Student: The surface this binder covers joins the loop at the start of the target chain to one face of a helix. The target is a DUF4258 domain-containing protein from the Patescibacteria group, possibly just one domain of it.

Its sequence is: MFRIPKNDAKYHWTNHVVRKMLFYGLSPDRVKRIIRSPKRVEKGIVPETIAVMQPAGTKQRPYEIWSMYSKRGQKKIIITAWRYPGISPIRDEIPIPADIISELKSEGILK

The starting design, an 82-residue minibinder, is: ETDFEKLQRKYGLSKNQLIAAALKAFAQHAESEFAKEYPVAIEFFAEMPRRREPLTKGQLSAFASLVREFEKEHPDGVRAAQ

The two are predicted to dock like this:
């Protein structure tokens, strides 16, 4: 079901995203599906990154699953992932949790 | 039968006994290639005693996968840690 992600020719899983995937219970296959077939695509909060989303849950209890990645040649570097409760507005900002922002700053990924 | 339950049957251990024995085994092999490949997952699960919530089914599945990766390099490591 949930497995420890392993890097291959197409995907590199950062330490940060592995921690978030374990915390949120997000499998590598689920994250890959979001990246391959996103419902929504936005600029990420880090330069040259892409934020992608698929809706999940039920009509009564909707939520979203998000991931942020960058491209390096044929490889995608998966930087982070999270669950957002509810339906986020289509606006200028992606609904990235404050703890993820702080973690990316402390790791030098975000200024 | 889940992957975690298969490991419980293999080692004859309860859930908590298996988790404790595996974490002890990982710590005893901190310089191994296993430990170099999975440092984030090892650290995540090593913090389990400080958690207020039990591991989810998904987290137990991930832990079982981690134990299986350990067993490839150290097939007797969990038993030796008991």
């Amino acid at each position: 079901m949930f497995r420890i992600p392993k890097n291959d020719a197409k995907y590199h899983w950062t330490n940060h995203v592995v921690r978030k995937m374990l915390f949120y219970g997000l499998s590598p296959d689920r994250v890959k599906r979001i990246i391959r077939s996103p419902k929504r695509v936005e600029k990420g909060i880090v330069p040259e990154t892409i934020a992608v989303m698929q809706p999940a849950g039920t009509k009564q209890r909707p939520y979203e699953i998000w991931s942020m990645y960058s491209k390096r040649g044929q490889k995608k570097i998966i930087i982070t992932a999270w669950r957002y409760p509810g339906i986020s507005p289509i606006r200028d900002e992606i609904p990235i949790p404050a703890d993820i922002i702080s973690e990316l700053k402390s790791e030098g990924i975000l200024k | 039968e889940t992957d975690f339950e298969k490991l419980q049957r293999k080692y004859g251990l309860s859930k908590n006994q298996l988790i404790a024995a595996a974490l002890k085994a990982f710590a005893q092999h901190a310089e191994s290639e296993f430990a170099k490949e999975y440092p984030v997952a090892i650290e995540f699960f090593a913090e389990m005693p400080r958690r207020r919530e039990p591991l989810t089914k998904g987290q137990l599945s991930a832990f079982a996968s981690l134990v299986r990766e350990f067993e490839k390099e150290h097939p007797d490591g969990v038993r030796a840690a008991q």

What does that surface offer?

Tutor: The target's loop, M1 to K6, includes hydrophobic F2 and I4 and positively charged K6. Its helix presents polar N15 and charged R19 alongside hydrophobic V18, L22 and F23. The binder meets them mainly with helices 4 and 5. All structures and binding changes here are a model's predictions, not measurements. Each mutant is built on and compared with the reference, the best design so far.

Student: What does the binder substitution L66Q do?

Tutor: It scores far below the reference. L66, on helix 5, only grazes the target's I4, yet with glutamine the model cannot place the binder reliably. A polar amide may be a poor neighbour for I4, or leucine may support the binder's own fold.

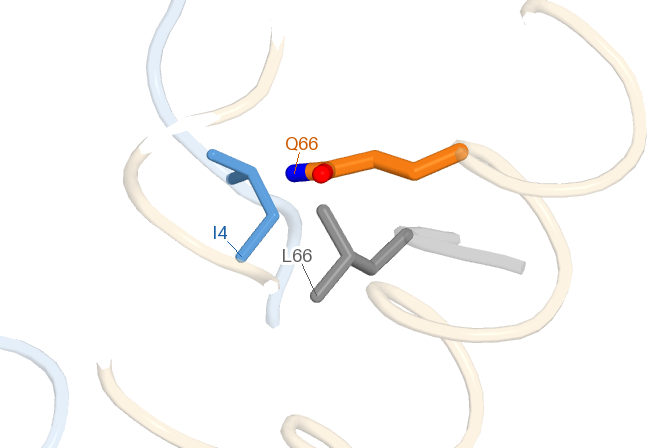
L66Q near the target's I4, overlaid on the earlier design's pose, with the old side chain gray, the new one orange and target residues blue. These views use one predicted model apiece and draw its polar contacts as dashes; some don't hold up in repeat predictions, and the text doesn't count them.

Student: And V40Q?

Tutor: Predicted affinity falls steeply. V40, on helix 4, rests against the target's N15, V18 and R19. The mutant has no dependable binding arrangement, perhaps because glutamine is too long for a spot so near the target helix.

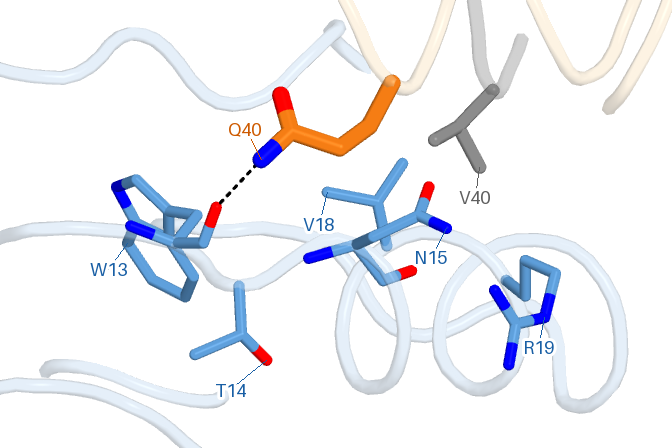
V40Q with the target's W13, T14, N15, V18 and R19.

Student: What about E37Q with V40G?

Tutor: This mutant scores above the reference and replaces it. On helix 3, E37 gives up its salt bridge to the target's K6, and Q37 just brushes K6 and N7. G40 keeps only faint contact with N15, V18 and R19. However, the binder's P39 now lies against N15, and its E43 meets R19 and forms a salt bridge. Removing the valine side chain may let the helices settle closer, though neither substitution is tested alone.

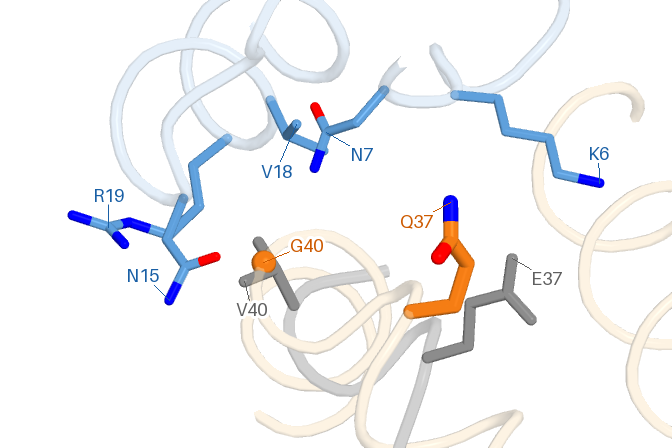
V40G and E37Q with the target's K6, N7, N15, V18 and R19.

Student: How does P39M with L66K fare?

Tutor: Far below the reference, with no trustworthy placement on the target. In the reference, P39 sits against the target's N15, and L66 now rests properly on I4. Methionine removes a rigid ring from the beginning of helix 4, while lysine brings charge to a hydrophobic contact. Either could be responsible.

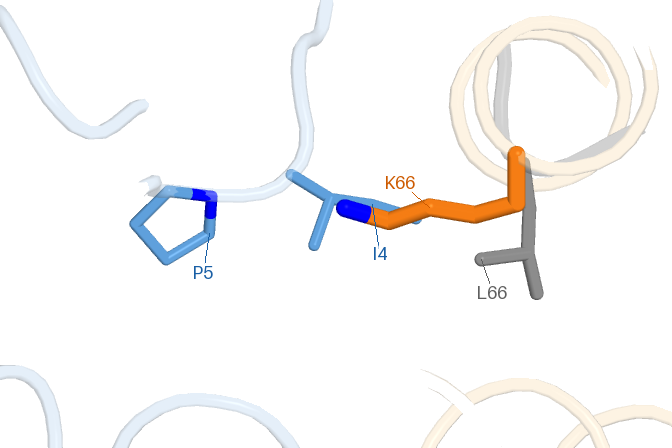
L66K overlaid on the earlier design's pose, with the target's I4 and P5.

Student: What happens with Q59R and A62G?

Tutor: There is a large fall in predicted affinity. Both sit on helix 5, where Q59 hydrogen-bonds to the backbone of the target's L22 and A62 nestles against F2. The mutant's binding position is uncertain. Arginine may not reproduce the amide's geometry, and glycine both removes a contacting methyl group and tends to loosen helices.

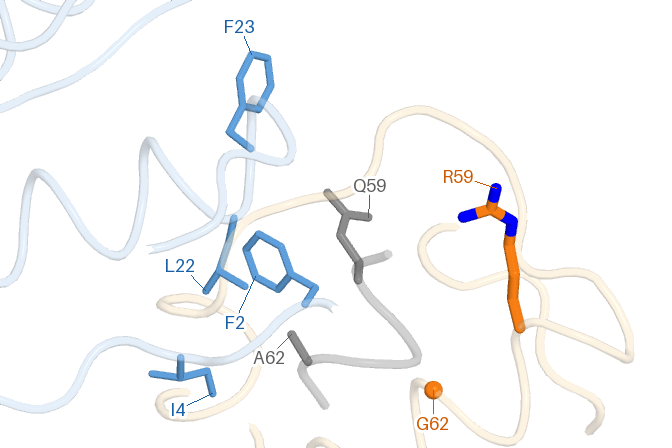
A62G and Q59R overlaid on the earlier design's pose, with the target's F2, I4, L22 and F23.

Student: Suppose Q37E, F44W and L66F come together?

Tutor: They score far below the reference. Q37E restores the residue that once paired with the target's K6, but no reliable complex emerges. F44, on helix 4, normally lies across R19, L22 and F23, and L66 against I4. Larger rings could crowd either site, although the three effects cannot be separated.

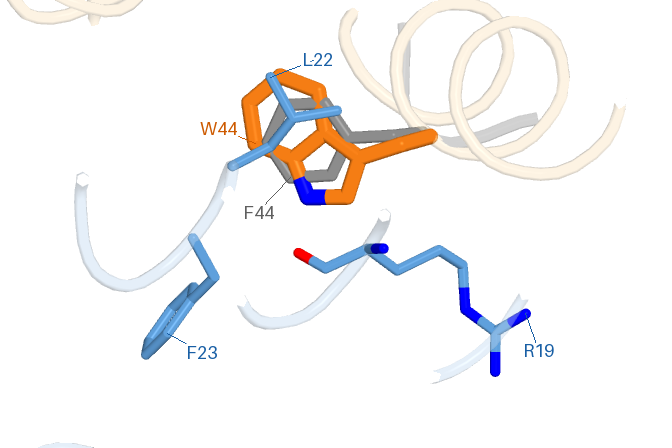
F44W with the target's R19, L22 and F23.

Student: And H74F?

Tutor: Predicted affinity is essentially unchanged, so the reference stays. Position 74 is in a binder loop, and neither histidine nor phenylalanine keeps in touch with the target. The more hydrophobic ring apparently finds nothing there to cover.

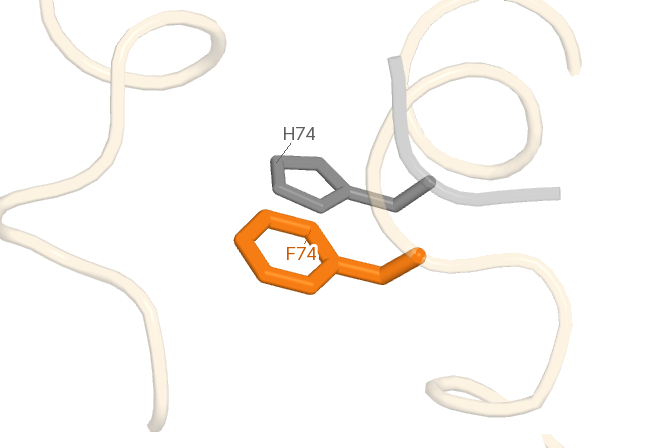
H74F, with no target residue near enough to be drawn.

Student: What does A41G do?

Tutor: It scores far below the reference. A41, on helix 4, presses its methyl group against the target's I4, and with glycine the model finds no convincing way to dock the binder. That methyl may fill a small hydrophobic gap, steady the helix, or both. Glycine's acceptance at 40 does not extend to its neighbour.

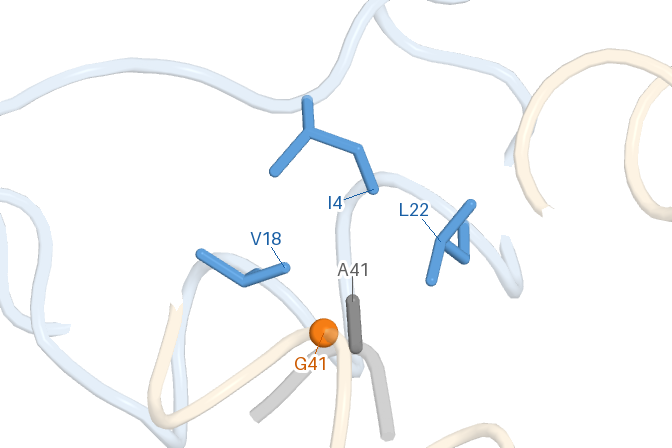
A41G with the target's I4, V18 and L22.

Student: How about S61M with A62Y?

Tutor: Predicted affinity falls sharply, and the binding arrangement becomes unclear. On helix 5, S61 skims the target's F2 while A62 sits against it. Both replacements are much larger. Tyrosine may overfill the space that alanine occupies, but methionine could contribute too.

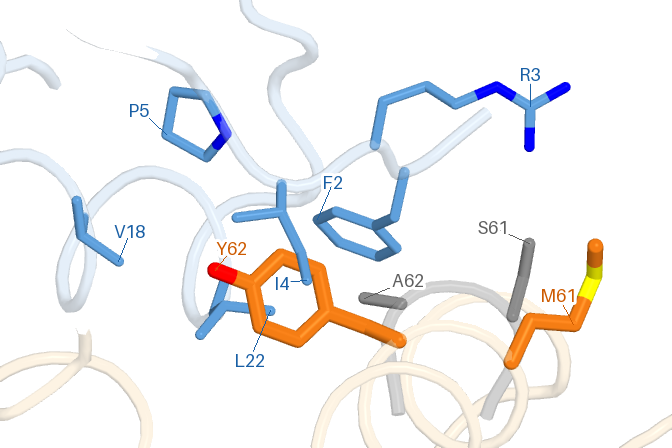
A62Y and S61M with the target's F2, R3, I4, P5, V18 and L22.

Student: What comes of Q28E, M48Q and S65Q?

Tutor: Predicted affinity rises, and all three enter the reference. Position 28 on helix 2 and position 48 on helix 4 make no lasting target contact before or after. On helix 5, S65 only grazed the target's F2, whereas the longer Q65 lies against I4 and hydrogen-bonds to its backbone. Loops often leave backbone groups free for an amide to reach, so this is a plausible explanation, though the other two substitutions may matter.

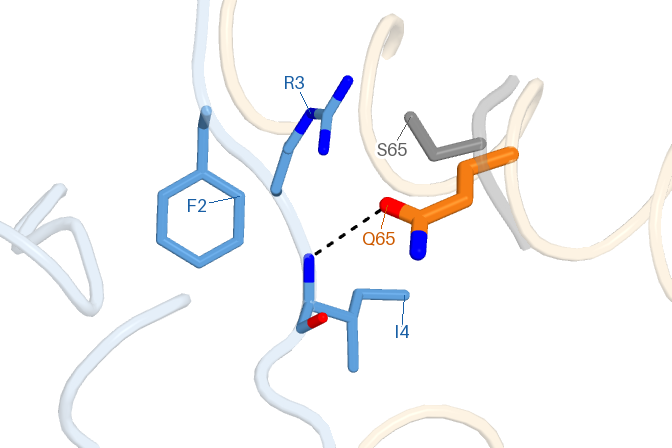
S65Q with the target's F2, R3 and I4.

Student: And P49F?

Tutor: It scores above the reference and is carried forward. Neither residue at this helix 4 position has persistent contact with the target. Elsewhere, the binder's E69 gains a salt bridge to the target's K6, while Q65 loses both its hydrogen bond and its packing with I4. Replacing proline may relax the helix and shift the fit, but the contacts give no direct explanation.

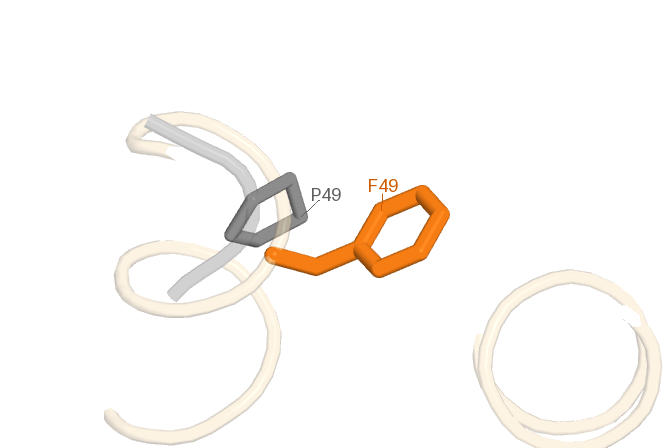
P49F, with no target residue within drawing range.

Student: What if G40A, A62V and L66W are combined?

Tutor: The mutant lands far below the reference and cannot be positioned with confidence. Each substitution adds bulk where the binder approaches the target: G40 by N15, V18 and R19, A62 at F2, and L66 at I4. Crowding is a reasonable guess, with no way to single out one site.

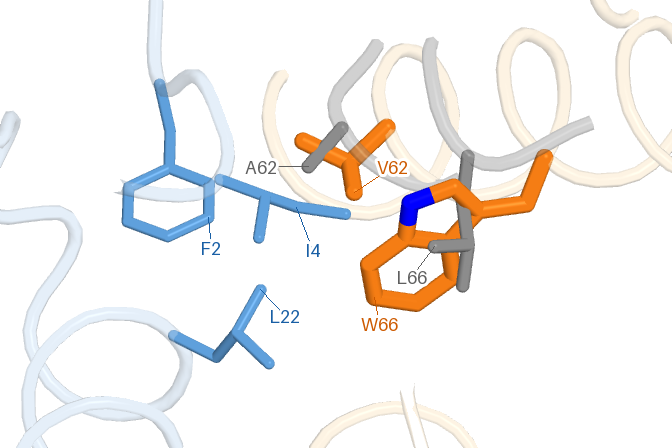
A62V and L66W with the target's F2, I4 and L22.

Student: How does L66V with E69P score?

Tutor: Far below the reference. The shorter V66 scarcely reaches the target's I4, and P69 loses the salt bridge to K6. Proline may also distort helix 5. Hydrophobic packing and a charge pair suffer together, so either or both could explain the result.

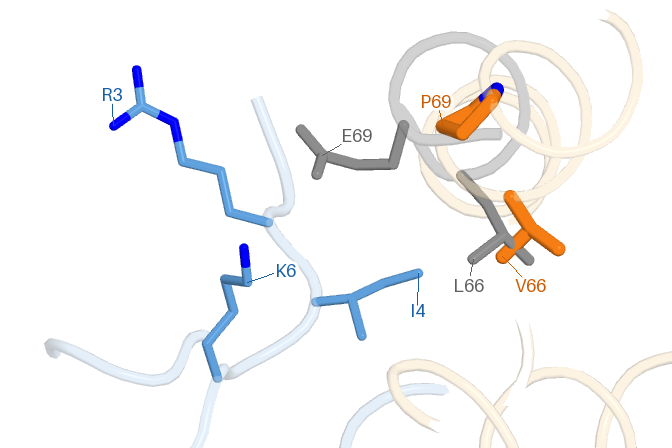
L66V and E69P with the target's R3, I4 and K6.

Student: What about F44Y?

Tutor: Predicted affinity falls. Tyrosine covers the target's R19, L22 and F23 just as phenylalanine does, and the binder's Q37 even gains contact with K6. The contacts therefore don't account for the loss. The added hydroxyl may be awkward to bury on this largely hydrophobic patch.

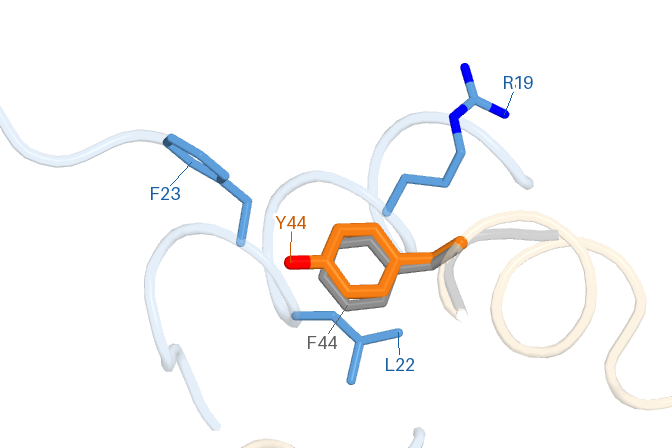
F44Y with the target's R19, L22 and F23.

Student: And Q37W together with F44Y?

Tutor: That scores below the reference too. W37 lies against the target's K6 and N7, where Q37 only skimmed K6, and Y44 again meets R19, L22 and F23. The extra contact does not make up for tyrosine, which is unfavorable by itself.

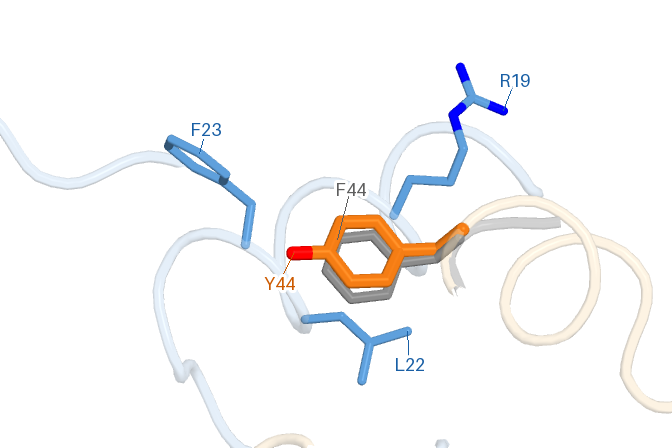
F44Y in the double mutant, with the target's R19, L22 and F23.

Student: What does L66A do?

Tutor: Predicted affinity falls a long way. Alanine hardly reaches the target's I4. The binder's E43 gains packing and a hydrogen bond with N15, and its E73 forms a salt bridge with K6, but these do not compensate. Together with L66Q, this suggests that position 66 needs both leucine's reach and its hydrophobic character.

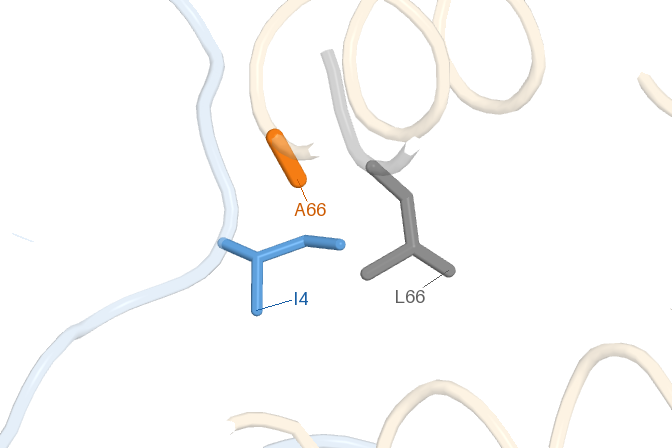
L66A with the target's I4.

Student: How do Q37F and Y38L fare?

Tutor: They score below the reference. F37 loses even the light touch on the target's K6. In the adjoining binder loop, Y38 spans I4 and K6, whereas L38 meets only I4. The binder's A41 also loses its contact with I4, although Q65 regains its backbone hydrogen bond. Thinner coverage of the target loop is a likely cause, but the two substitutions are not separated.

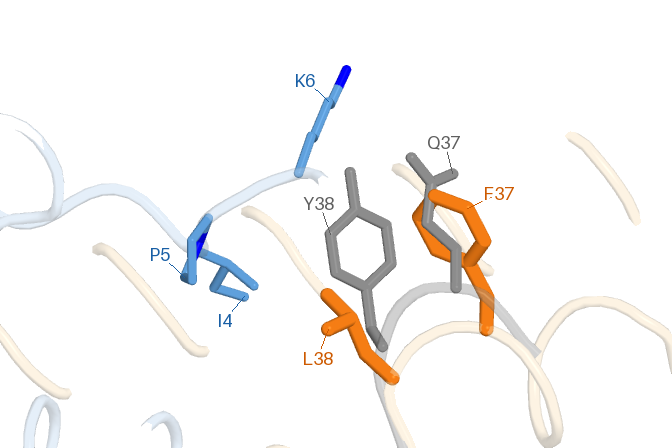
Y38L and Q37F with the target's I4, P5 and K6.

Student: Which design comes out best overall?

Tutor: The reference established by P49F, which carries Q28E, E37Q, V40G, M48Q, P49F and S65Q. It scores far above the starting design, and its interface is predicted with confidence.

Its sequence is: ETDFEKLQRKYGLSKNQLIAAALKAFAEHAESEFAKQYPGAIEFFAEQFRRREPLTKGQLSAFAQLVREFEKEHPDGVRAAQ

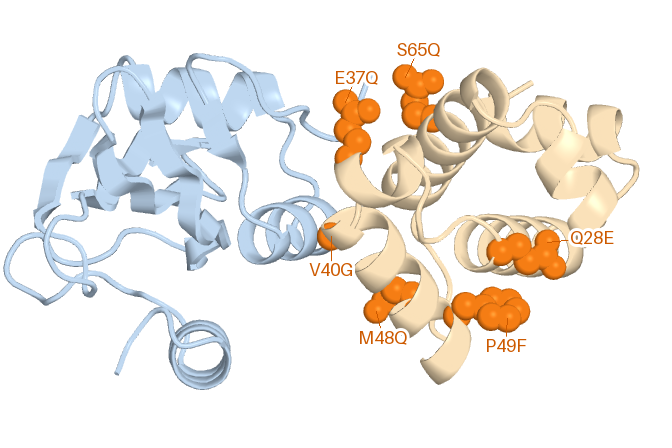
The whole final complex, with the target pale blue, the binder pale orange and side chains that differ from the start as orange spheres.

Student: So what does this target want from a binder?

Tutor: The predictions favor closely fitted hydrophobic contacts at two patches. On the target's loop, I4 is surrounded by the binder's Y38, A41 and L66, while F2 meets A62. That means an aromatic ring at 38, small alanines at 41 and 62, and leucine at 66, with single substitutions giving the clearest evidence for 41 and 66. On the target's helix, the binder's F44 covers R19, L22 and F23, and F45 adds contact with L22. The best design also has P39 against N15 and glycine at 40.

Polar contacts complete the interface. The binder's E43 pairs with the target's R19, E69 pairs with K6, and Q59 hydrogen-bonds to the backbone of L22, though none is tested in isolation. Away from the target, phenylalanine is favored over proline at 49.

The predictions argue against glutamine at 40, glycine at 41, tyrosine at 44, and shortening L66 or making it polar. Added bulk at 62 or 66 also looks risky, though it appears only in combinations. Extra contacts at the edges do not make up for a poorer fit at the hydrophobic patches.